Researcher: The target is a eukaryotic inorganic diphosphatase, the enzyme that splits pyrophosphate into two phosphates, though the chain may be only one domain of it. The binder is a nanobody of 112 residues.
Target sequence: MEIATGEPFNPIKQDTKNGKLREYGWGEMMFNYGAMPQTWEDPSHTTEGTGCIGDNDPIDVVEIGTKQWRTGSVVQVKILGVLALIDDNETDWKVICINVEDHYAPMINDVADIEAHMPGCITAIHDWLRDYKLPQVNKYGYEGKCMGRDFAEATVAETHEFWKLLIEQRGGQATV
Starting nanobody: EVQLVESGGGLVQAGGSLRLSCVASGIDISNHGLAWYRQPPGNERDWVATIRPDSTTYADSVKGRFTVSRDNAKNTLYLQMNSLEPEDTATYYCWDFNTEIWGQGTLVTVSS

Co-folded model of the target and the binder:
């Protein structure tokens, strides 16, 4: 299980490339990057929307609240949506969430609320994840749509079930 | 118009069985991820089971009693519910991952 903290901080980027993320938003957007504990993207299963197997990692999360966290932080979040990134021909779920203590948290419960209160936020995340390995350009399942809260919650529940089966197999075989 | 329509709900005694159906129209669901949810009276909607082309997963509360399946020729998702308990009383909904569409629900009441 991997835990990572907020990495991308994009609102003050070099704009000479005409790819400035703030171009799509109404102000500075900050996001944190981490992993959801007790989840597993099982490489023996294929996601129909991507046509790809899981990447053998926990689900990654993008937390869109206004505070930056330190490396190793554990934060309680509200699940909002999910992007189905295809990275190295593997499904790499990116769950969009918000810290439950964030000032926007009471007003944001689904993807539509993100667009209403933080216009350009999803586009910024989408474009960053597509391009951060340039010259390699990542792709998306579901035509690049950020799927909603119900989709995201079901994806997390399913990957948690995969994680439980993984742990049971190791426990049954090795008692460890 | 894309629709999911559940049926097969009703009143059943504890220990009994029911089979729910969810028929899709306006879209081919044969390659979709699909799920069953249930909403007990006065409570939030709870996940029950997911079926994808290569996998099925179940909530702990229904494992061993419920079986999800599909019939692609009929564009239909099924939930076979055995050994029903009063706690299974709920409105059952089907859900399609690809379109993010809910069905209207079918009520299951399990009497003691």
């Amino acid at each position: 299980m991997e835990i990572a903290t907020g990495e991308p901080f994009n609102p003050i980027k070099q704009d000479t490339k005409n790819g400035k993320l703030r171009e799509y938003g109404w102000g500075e957007m900050m996001f944190n990057y981490g992993a959801m504990p007790q989840t597993w993207e099982d490489p023996s299963h294929t996601t129909e929307g991507t046509g790809c197997i899981g990447d053998n990692d926990p689900i990654d999360v993008v937390e869109i609240g206004t505070k930056q966290w330190r490396t190793g932080s554990v934060v309680q979040v509200k699940i909002l949506g999910v992007l189905a990134l295809i990275d190295d021909n593997e499904t790499d779920w990116k769950v969009i969430c918000i810290n439950v203590e964030d000032h926007y948290a009471p007003m944001i419960n689904d993807v539509a609320d993100i667009e209403a209160h933080m216009p350009g936020c999803i586009t910024a995340i989408h474009d960053w994840l597509r391009d951060y390995k340039l010259p390699q350009v990542n792709k998306y399942g579901y035509e690049g749509k950020c799927m909603g809260r119900d989709f995201a919650e079901a994806t997390v529940a399913e990957t948690h079930e995969f994680w439980k089966l993984l742990i049971e197999q190791r426990g049954g075989q090795a008692t460890v | 118009e894309v629709q999911l329509v559940e049926s097969g709900g009703g009143l059943v005694q504890a220990g009994g069985s029911l089979r729910l159906s969810c028929v899709a129209s306006g879209i081919d669901i044969s390659n979709h991820g699909l799920a069953w949810y249930r909403q007990p009276p006065g409570n939030e909607r709870d996940w029950v089971a997911t079926i994808r082309p290569d996998s099925t997963t179940y909530a702990d509360s229904v494992k061993g009693r419920f079986t999800v399946s599909r019939d692609n020729a009929k564009n239909t998702l099924y939930l076979q519910m055995n050994s029903l308990e009063p706690e299974d009383t709920a409105t059952y909904y089907c859900w399609d991952f690809n379109t993010e569409i809910w069905g209207q629900g079918t009520l299951v009441t399990v009497s003691s």
Where does the binder sit, and how is it held?

Modeller: It sits on a patch that mixes helix and loop. The helical part includes Asp150, Phe151, Ala154, Glu158, Glu161 and Lys164; the loops bring in Ser44 to Thr46, Glu48, Lys145, Met147 and Gly148. So the surface is largely acidic, with a small greasy area and a couple of lysines. In the starting model, the binder's Arg52 pairs with the target's Glu48 and Glu158, its Lys63 with Glu161, and its Glu100 with Lys145, while its Trp95 and Phe97 cover Phe151. Binder residues are numbered straight along the chain. Everything here, structures and verdicts on binding alike, is inferred from computed models; nothing has been measured.

Researcher: Then each trial alters the best design so far, which I'll call the baseline. Trial 1 is F97W. Phe97, in CDR3, packs against the target's Phe151 and Ala154. What is the change likely to do to binding?

Modeller: Likely diminish it, by a wide margin, so the baseline stays. The model finds no convincing placement for the variant, so there are no new contacts to read. Tryptophan is also aromatic but larger, and may simply be too big for this spot.

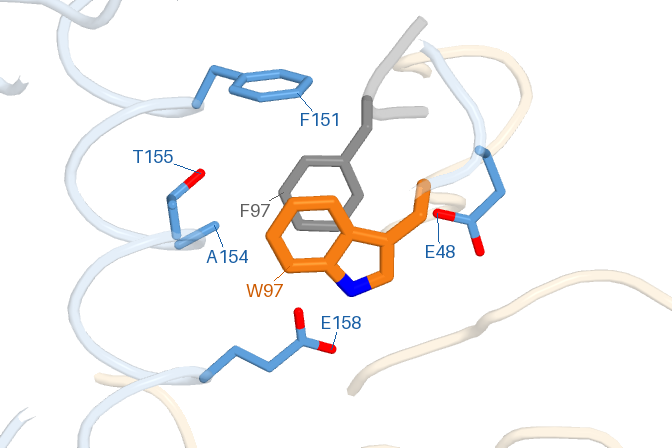
F97W, with the old side chain in gray, the new one in orange and the target's Glu48, Phe151, Ala154, Thr155 and Glu158 in blue. The close-ups each come from a single predicted structure, whose polar contacts are dashed; the text follows the consensus of the predictions, so the two can differ.

Researcher: Trial 2 pairs T57V in CDR2 with N98R in CDR3. Thr57 packs on the target's Glu158 and Glu161; Asn98 only grazes Glu48 and Tyr142. Is the variant predicted to associate more weakly or more strongly?

Modeller: More strongly, by a plain margin, and both changes enter the baseline. Val57 keeps its two glutamate neighbours and adds Phe162, while Arg98 packs on Glu48 and forms a salt bridge with it. A nonpolar side chain beside Phe162 and a positive one beside Glu48 both make sense, but the trial can't divide the credit.

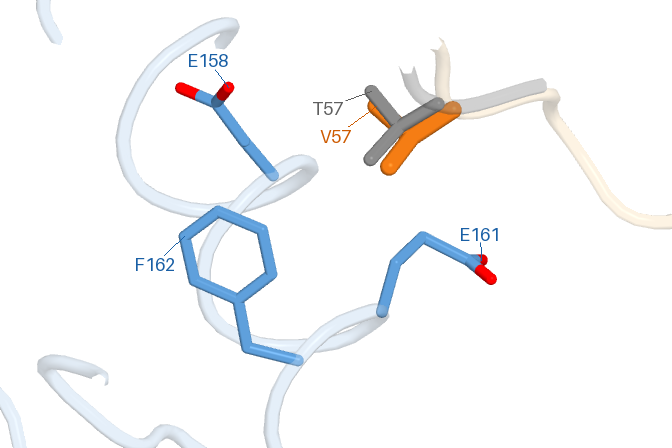
T57V beside the target's Glu158, Glu161 and Phe162.

Researcher: Trial 3 puts lysine at both of those positions: V57K and R98K. Val57 now touches Glu158, Glu161 and Phe162, and Arg98 pairs with Glu48. Does this reduce the predicted affinity?

Modeller: Yes, sharply, and the baseline stands. No reliable pose emerges. Charge alone would not forecast this, since lysine is positive and the neighbours include glutamates. The contacts don't explain the result, or show which change is responsible.

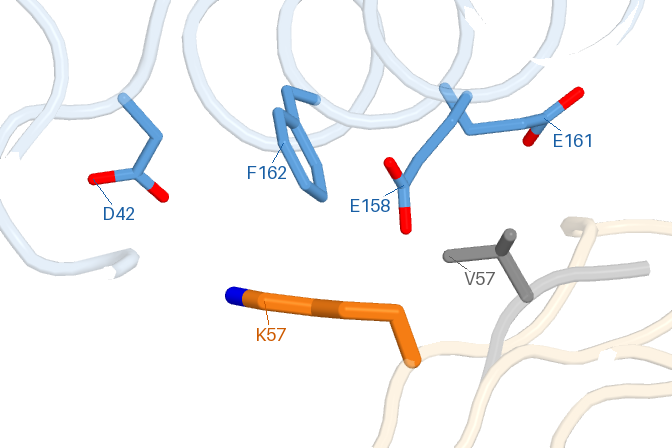
V57K, with the target's Asp42, Glu158, Glu161 and Phe162.

Researcher: Trial 4 returns to CDR3 with F97I. Phe97 still rests on Phe151 and Ala154. Is predicted binding impaired?

Modeller: Yes, heavily, so isoleucine is not carried forward. The model can't place this variant with any confidence. Isoleucine is greasy but lacks an aromatic ring, so being nonpolar is probably not enough here.

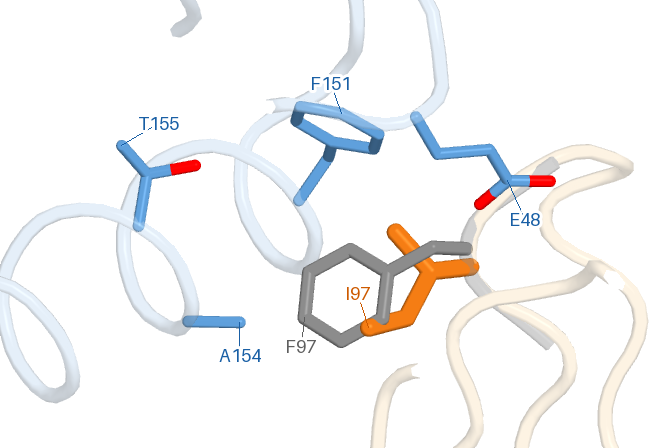
F97I, with the target's Glu48, Phe151, Ala154 and Thr155.

Researcher: Trial 5 combines Y58L in CDR2 with F97L. Tyr58 has only a passing contact with Glu161, while Phe97 has its usual packing on Phe151 and Ala154. How would you describe the impact on binding?

Modeller: Negative, most likely, and large; the baseline is unchanged. Again the binder has no dependable position in the model. Leucine, like isoleucine, gives up the ring at 97, which may matter, but Y58L came along too and its share is unknown.

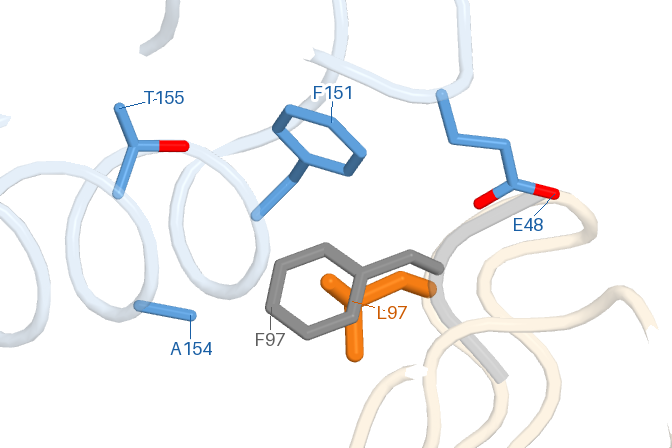
F97L, with the target's Glu48, Phe151, Ala154 and Thr155.

Researcher: Trial 6 joins H32R in CDR1 to F97W. His32 lightly brushes Glu48, and Phe97 covers Phe151 and Ala154. How do the two together alter the interaction?

Modeller: The interaction is predicted to be much diminished, and neither change is kept. The pose is too uncertain to show whether Arg32 reaches Glu48. F97W also fared badly alone, in the starting design, so it is a plausible cause, but H32R has not been tested by itself.

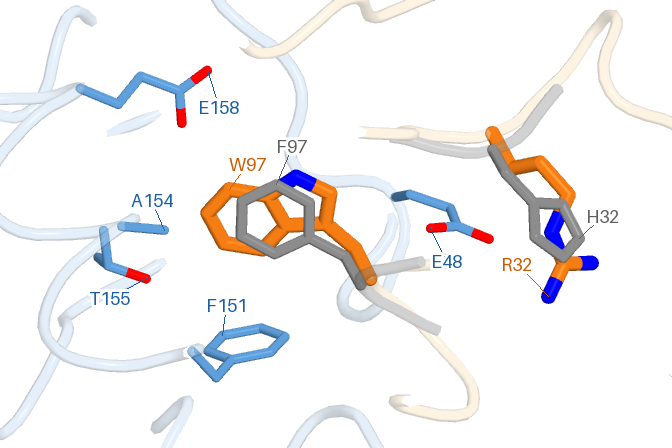
F97W and H32R, with the target's Glu48, Phe151, Ala154, Thr155 and Glu158.

Researcher: Trial 7 is E100F. Glu100, in CDR3, makes a salt bridge with the target's Lys145, packs on Met147, and its side chain hydrogen-bonds to the backbone of Gly148. What is the change likely to do?

Modeller: Likely weaken binding greatly, so Glu100 remains in the baseline. The variant gets no trustworthy pose. Phenylalanine has no charge to offer Lys145, which is the likeliest reason.

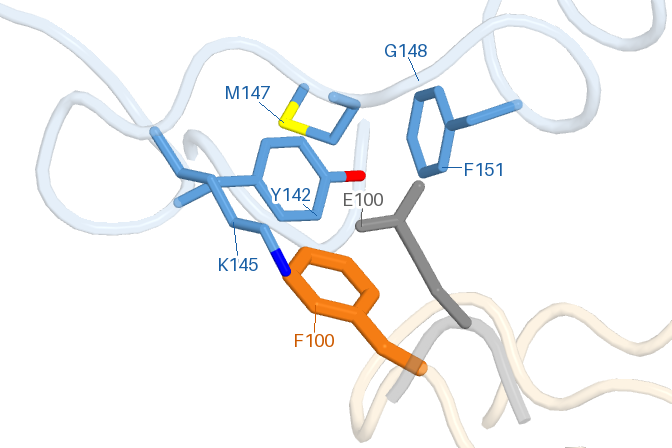
E100F, with the target's Tyr142, Lys145, Met147, Gly148 and Phe151.

Researcher: Trial 8 is D28T. Asp28 lies in CDR1 and has no steady contact with the target. Does the change weaken or strengthen the predicted association?

Modeller: It strengthens it, by a plain margin, and Thr28 joins the baseline. Yet Thr28 has no steady target contact either, so the contacts offer no explanation.

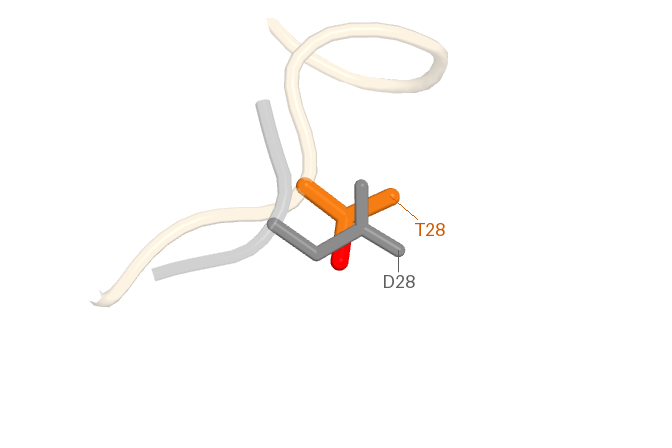
D28T, with no target residue close enough to be drawn.

Researcher: Trial 9 is E100Y. Glu100 still has Lys145, Met147 and the Gly148 backbone as partners. Does tyrosine reduce the expected affinity?

Modeller: Yes, by a lot, and the baseline holds. No believable pose comes out. Tyrosine is polar at its tip but normally uncharged, so it probably can't replace the salt bridge to Lys145.

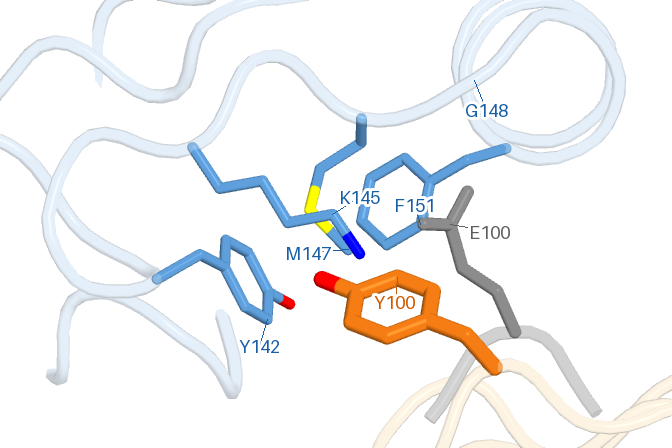
E100Y, laid onto the earlier design's pose, with the target's Tyr142, Lys145, Met147, Gly148 and Phe151.

Researcher: Trial 10 makes two CDR3 changes, F97P and E100D. Phe97 packs on Phe151 and Ala154; Glu100 holds Lys145, Met147 and Gly148. Is predicted binding impaired?

Modeller: Yes, severely, and both changes are dropped. The model commits to no pose. Proline removes the aromatic ring, and aspartate keeps the charge on a shorter side chain. Either could hurt, and this trial doesn't separate them.

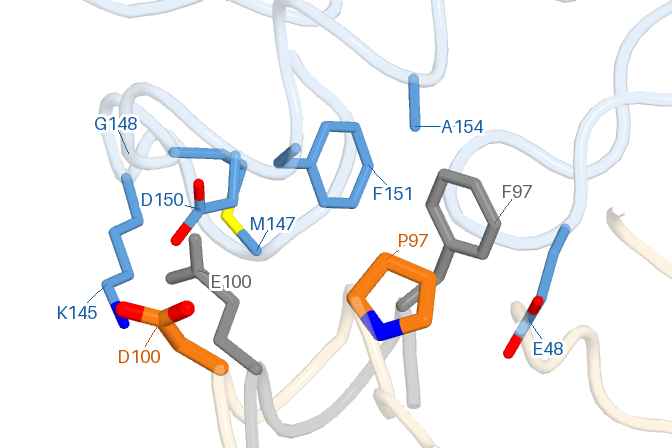
F97P and E100D, laid onto the earlier design's pose, with the target's Glu48, Lys145, Met147, Gly148, Asp150, Phe151 and Ala154.

Researcher: Trial 11 is V57T, which restores the starting residue at that position. In the current baseline, Val57 packs on Glu158 and Glu161. How would you describe the impact?

Modeller: Negative, most likely, though this is a plain loss rather than a collapse. Val57 stays. Thr57 is still placed with confidence, but it packs on Glu161 alone. The smaller contact fits the weaker prediction, and here valine's advantage over threonine is isolated.

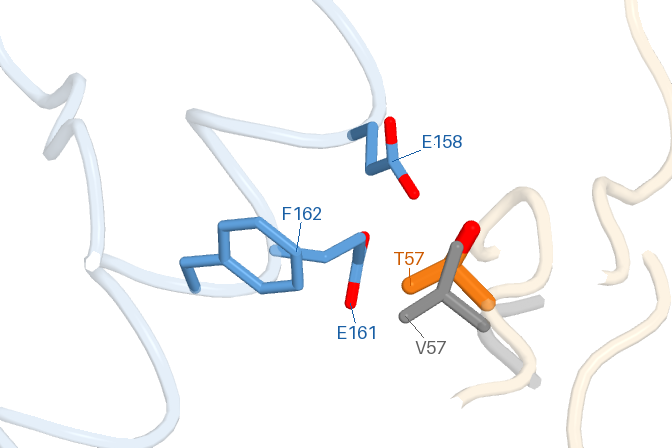
V57T, with the target's Glu158, Glu161 and Phe162.

Researcher: Trial 12 tests E100D alone. Glu100 has the same three partners: Lys145, Met147 and the Gly148 backbone. How does the change alter the interaction?

Modeller: It is predicted to diminish it greatly, so glutamate stays. No firm pose is found. Since aspartate is also negative, charge alone seems insufficient; its shorter reach is the likely problem.

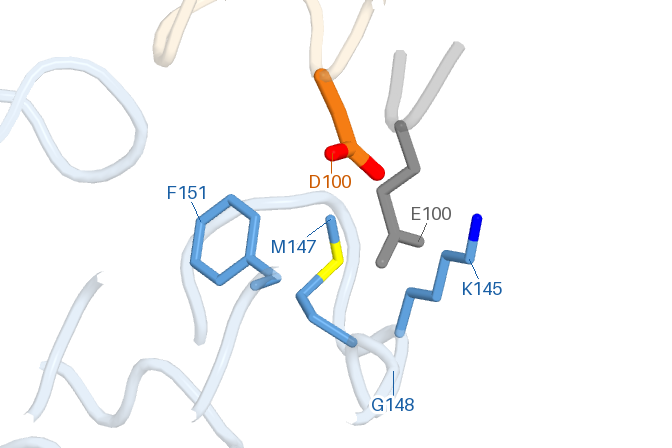
E100D, with the target's Lys145, Met147, Gly148 and Phe151.

Researcher: Trial 13 is R52A. Arg52, in CDR2, forms salt bridges with Glu48 and Glu158 and packs on Glu158. What is the change likely to do to binding?

Modeller: Likely diminish it, and strongly; the baseline keeps Arg52. The variant's pose can't be relied on. Alanine is small and uncharged, so it can't answer either glutamate.

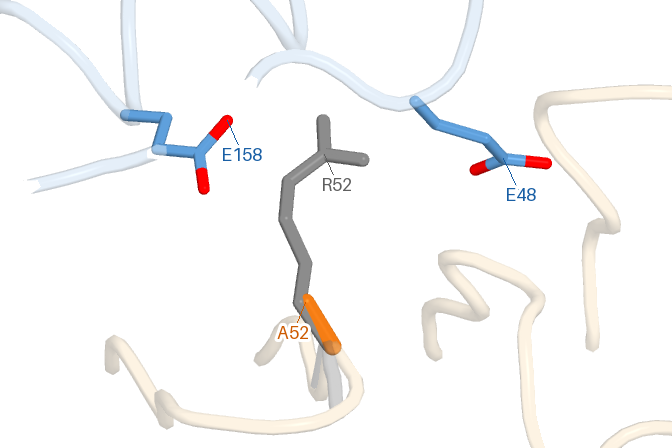
R52A, laid onto the earlier design's pose, with the target's Glu48 and Glu158.

Researcher: Trial 14 pairs H32N in CDR1 with D54S in CDR2. His32 grazes Glu48, and Asp54 lightly touches Ser44, His45 and Thr46. Does the variant bind more weakly or more strongly in the predictions?

Modeller: Much more weakly, and neither change is adopted. The model gives no clear pose. Such light contacts don't account for so large a drop, and the two changes can't be told apart.

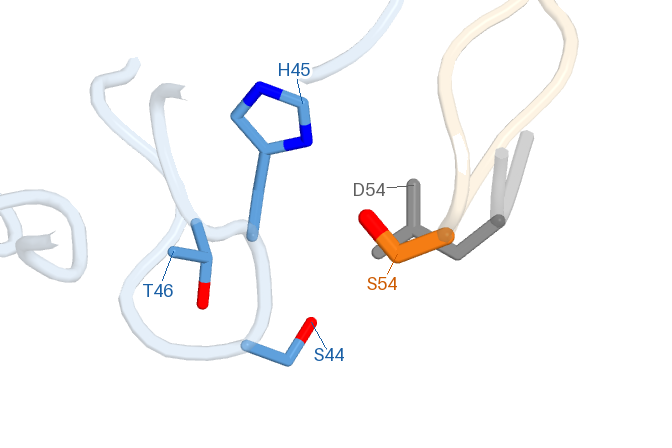
D54S, with the target's Ser44, His45 and Thr46.

Researcher: Trial 15 is W95K. Trp95, in CDR3, packs on Asp150 and Phe151. Does lysine reduce the predicted affinity?

Modeller: Yes, drastically, and Trp95 remains. The binder can't be positioned with confidence. Lysine's charge might suit Asp150, but it has no aromatic surface to lay against Phe151, which probably costs more.

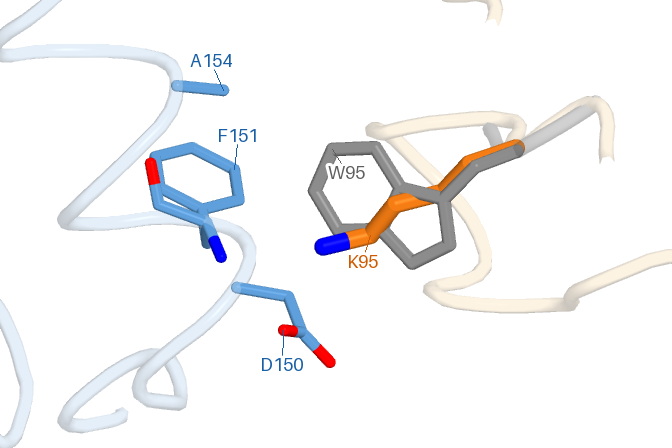
W95K, laid onto the earlier design's pose, with the target's Asp150, Phe151 and Ala154.

Researcher: Trial 16 is T50M. Thr50, in CDR2, makes only slight contact with Glu158. Is predicted binding impaired?

Modeller: Not at all; it is expected to improve plainly, and Met50 enters the baseline. It packs on Ala154 and Glu158, as suits a longer, nonpolar side chain. Elsewhere, Asp54 and Ser55 now pack on His45, and Asp54's side chain hydrogen-bonds to the backbone of Thr46. In exchange, Tyr37 loses a hydrogen bond to the backbone of Asp150, Val57 its packing on Glu158, and Arg98 its packing on Glu48.

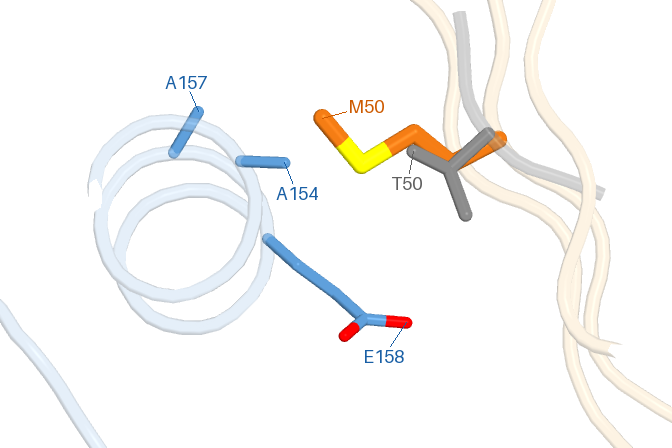
T50M, with the target's Ala154, Ala157 and Glu158.

Researcher: Trial 17 is G33L. Gly33, in CDR1, hydrogen-bonds to Glu48 through its own backbone. How would you describe the impact?

Modeller: Negative, most likely, and large, so glycine stays. No secure pose results. Leucine still has a backbone, but its added bulk may crowd this close contact.

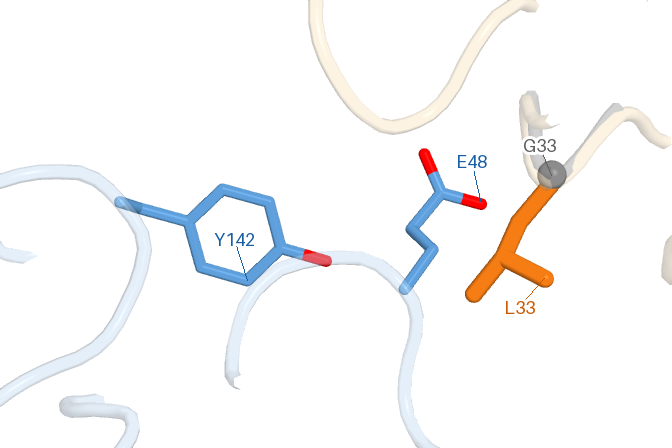
G33L, laid onto the earlier design's pose, with the target's Glu48 and Tyr142.

Researcher: Which design is best overall, then?

Modeller: The baseline after T50M, carrying D28T, T50M, T57V and N98R. It is predicted to be far better than the start, with a confidently modelled interface.
Final nanobody: EVQLVESGGGLVQAGGSLRLSCVASGITISNHGLAWYRQPPGNERDWVAMIRPDSTVYADSVKGRFTVSRDNAKNTLYLQMNSLEPEDTATYYCWDFRTEIWGQGTLVTVSS

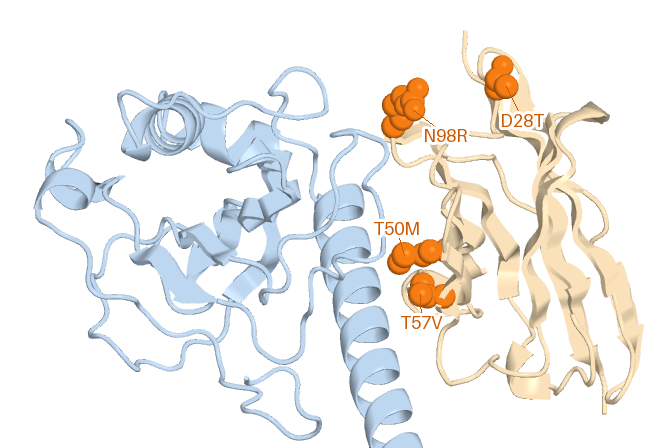
The whole final complex, with the target in pale blue, the binder in pale orange and the side chains that differ from the start as orange spheres.

Researcher: What does this target want from a binder?

Modeller: The predictions favor an aromatic pair in CDR3 over the greasy area around Phe151 and Ala154: Trp95, and specifically phenylalanine at 97. Tryptophan and isoleucine each failed there alone, and leucine and proline failed in company. Position 100 wants glutamate, with both its charge and its length, facing Lys145; phenylalanine, tyrosine and aspartate all fell far short.

In CDR2, keep a positive residue at 52 for Glu48 and Glu158, where arginine serves and alanine does not. Favor nonpolar side chains at 50 and 57, where methionine and valine each beat threonine. In CDR1, keep position 33 small, since leucine fared badly at glycine's place.

Some lessons stay open. Arg98 arrived with Val57, and its packing on Glu48 later disappears, so its worth is uncertain. Lysine at 57 and 98 was tried only as a pair, and His32 and Asp54 were never changed alone. Thr28 helps for no visible reason. Lys63, Asp60 and Trp102 also make polar contacts with the target, but no trial tests them. Above all, avoid trading away the Glu100 and Arg52 charges or the ring at 97: in these models, such losses cost far more than any single trial gains.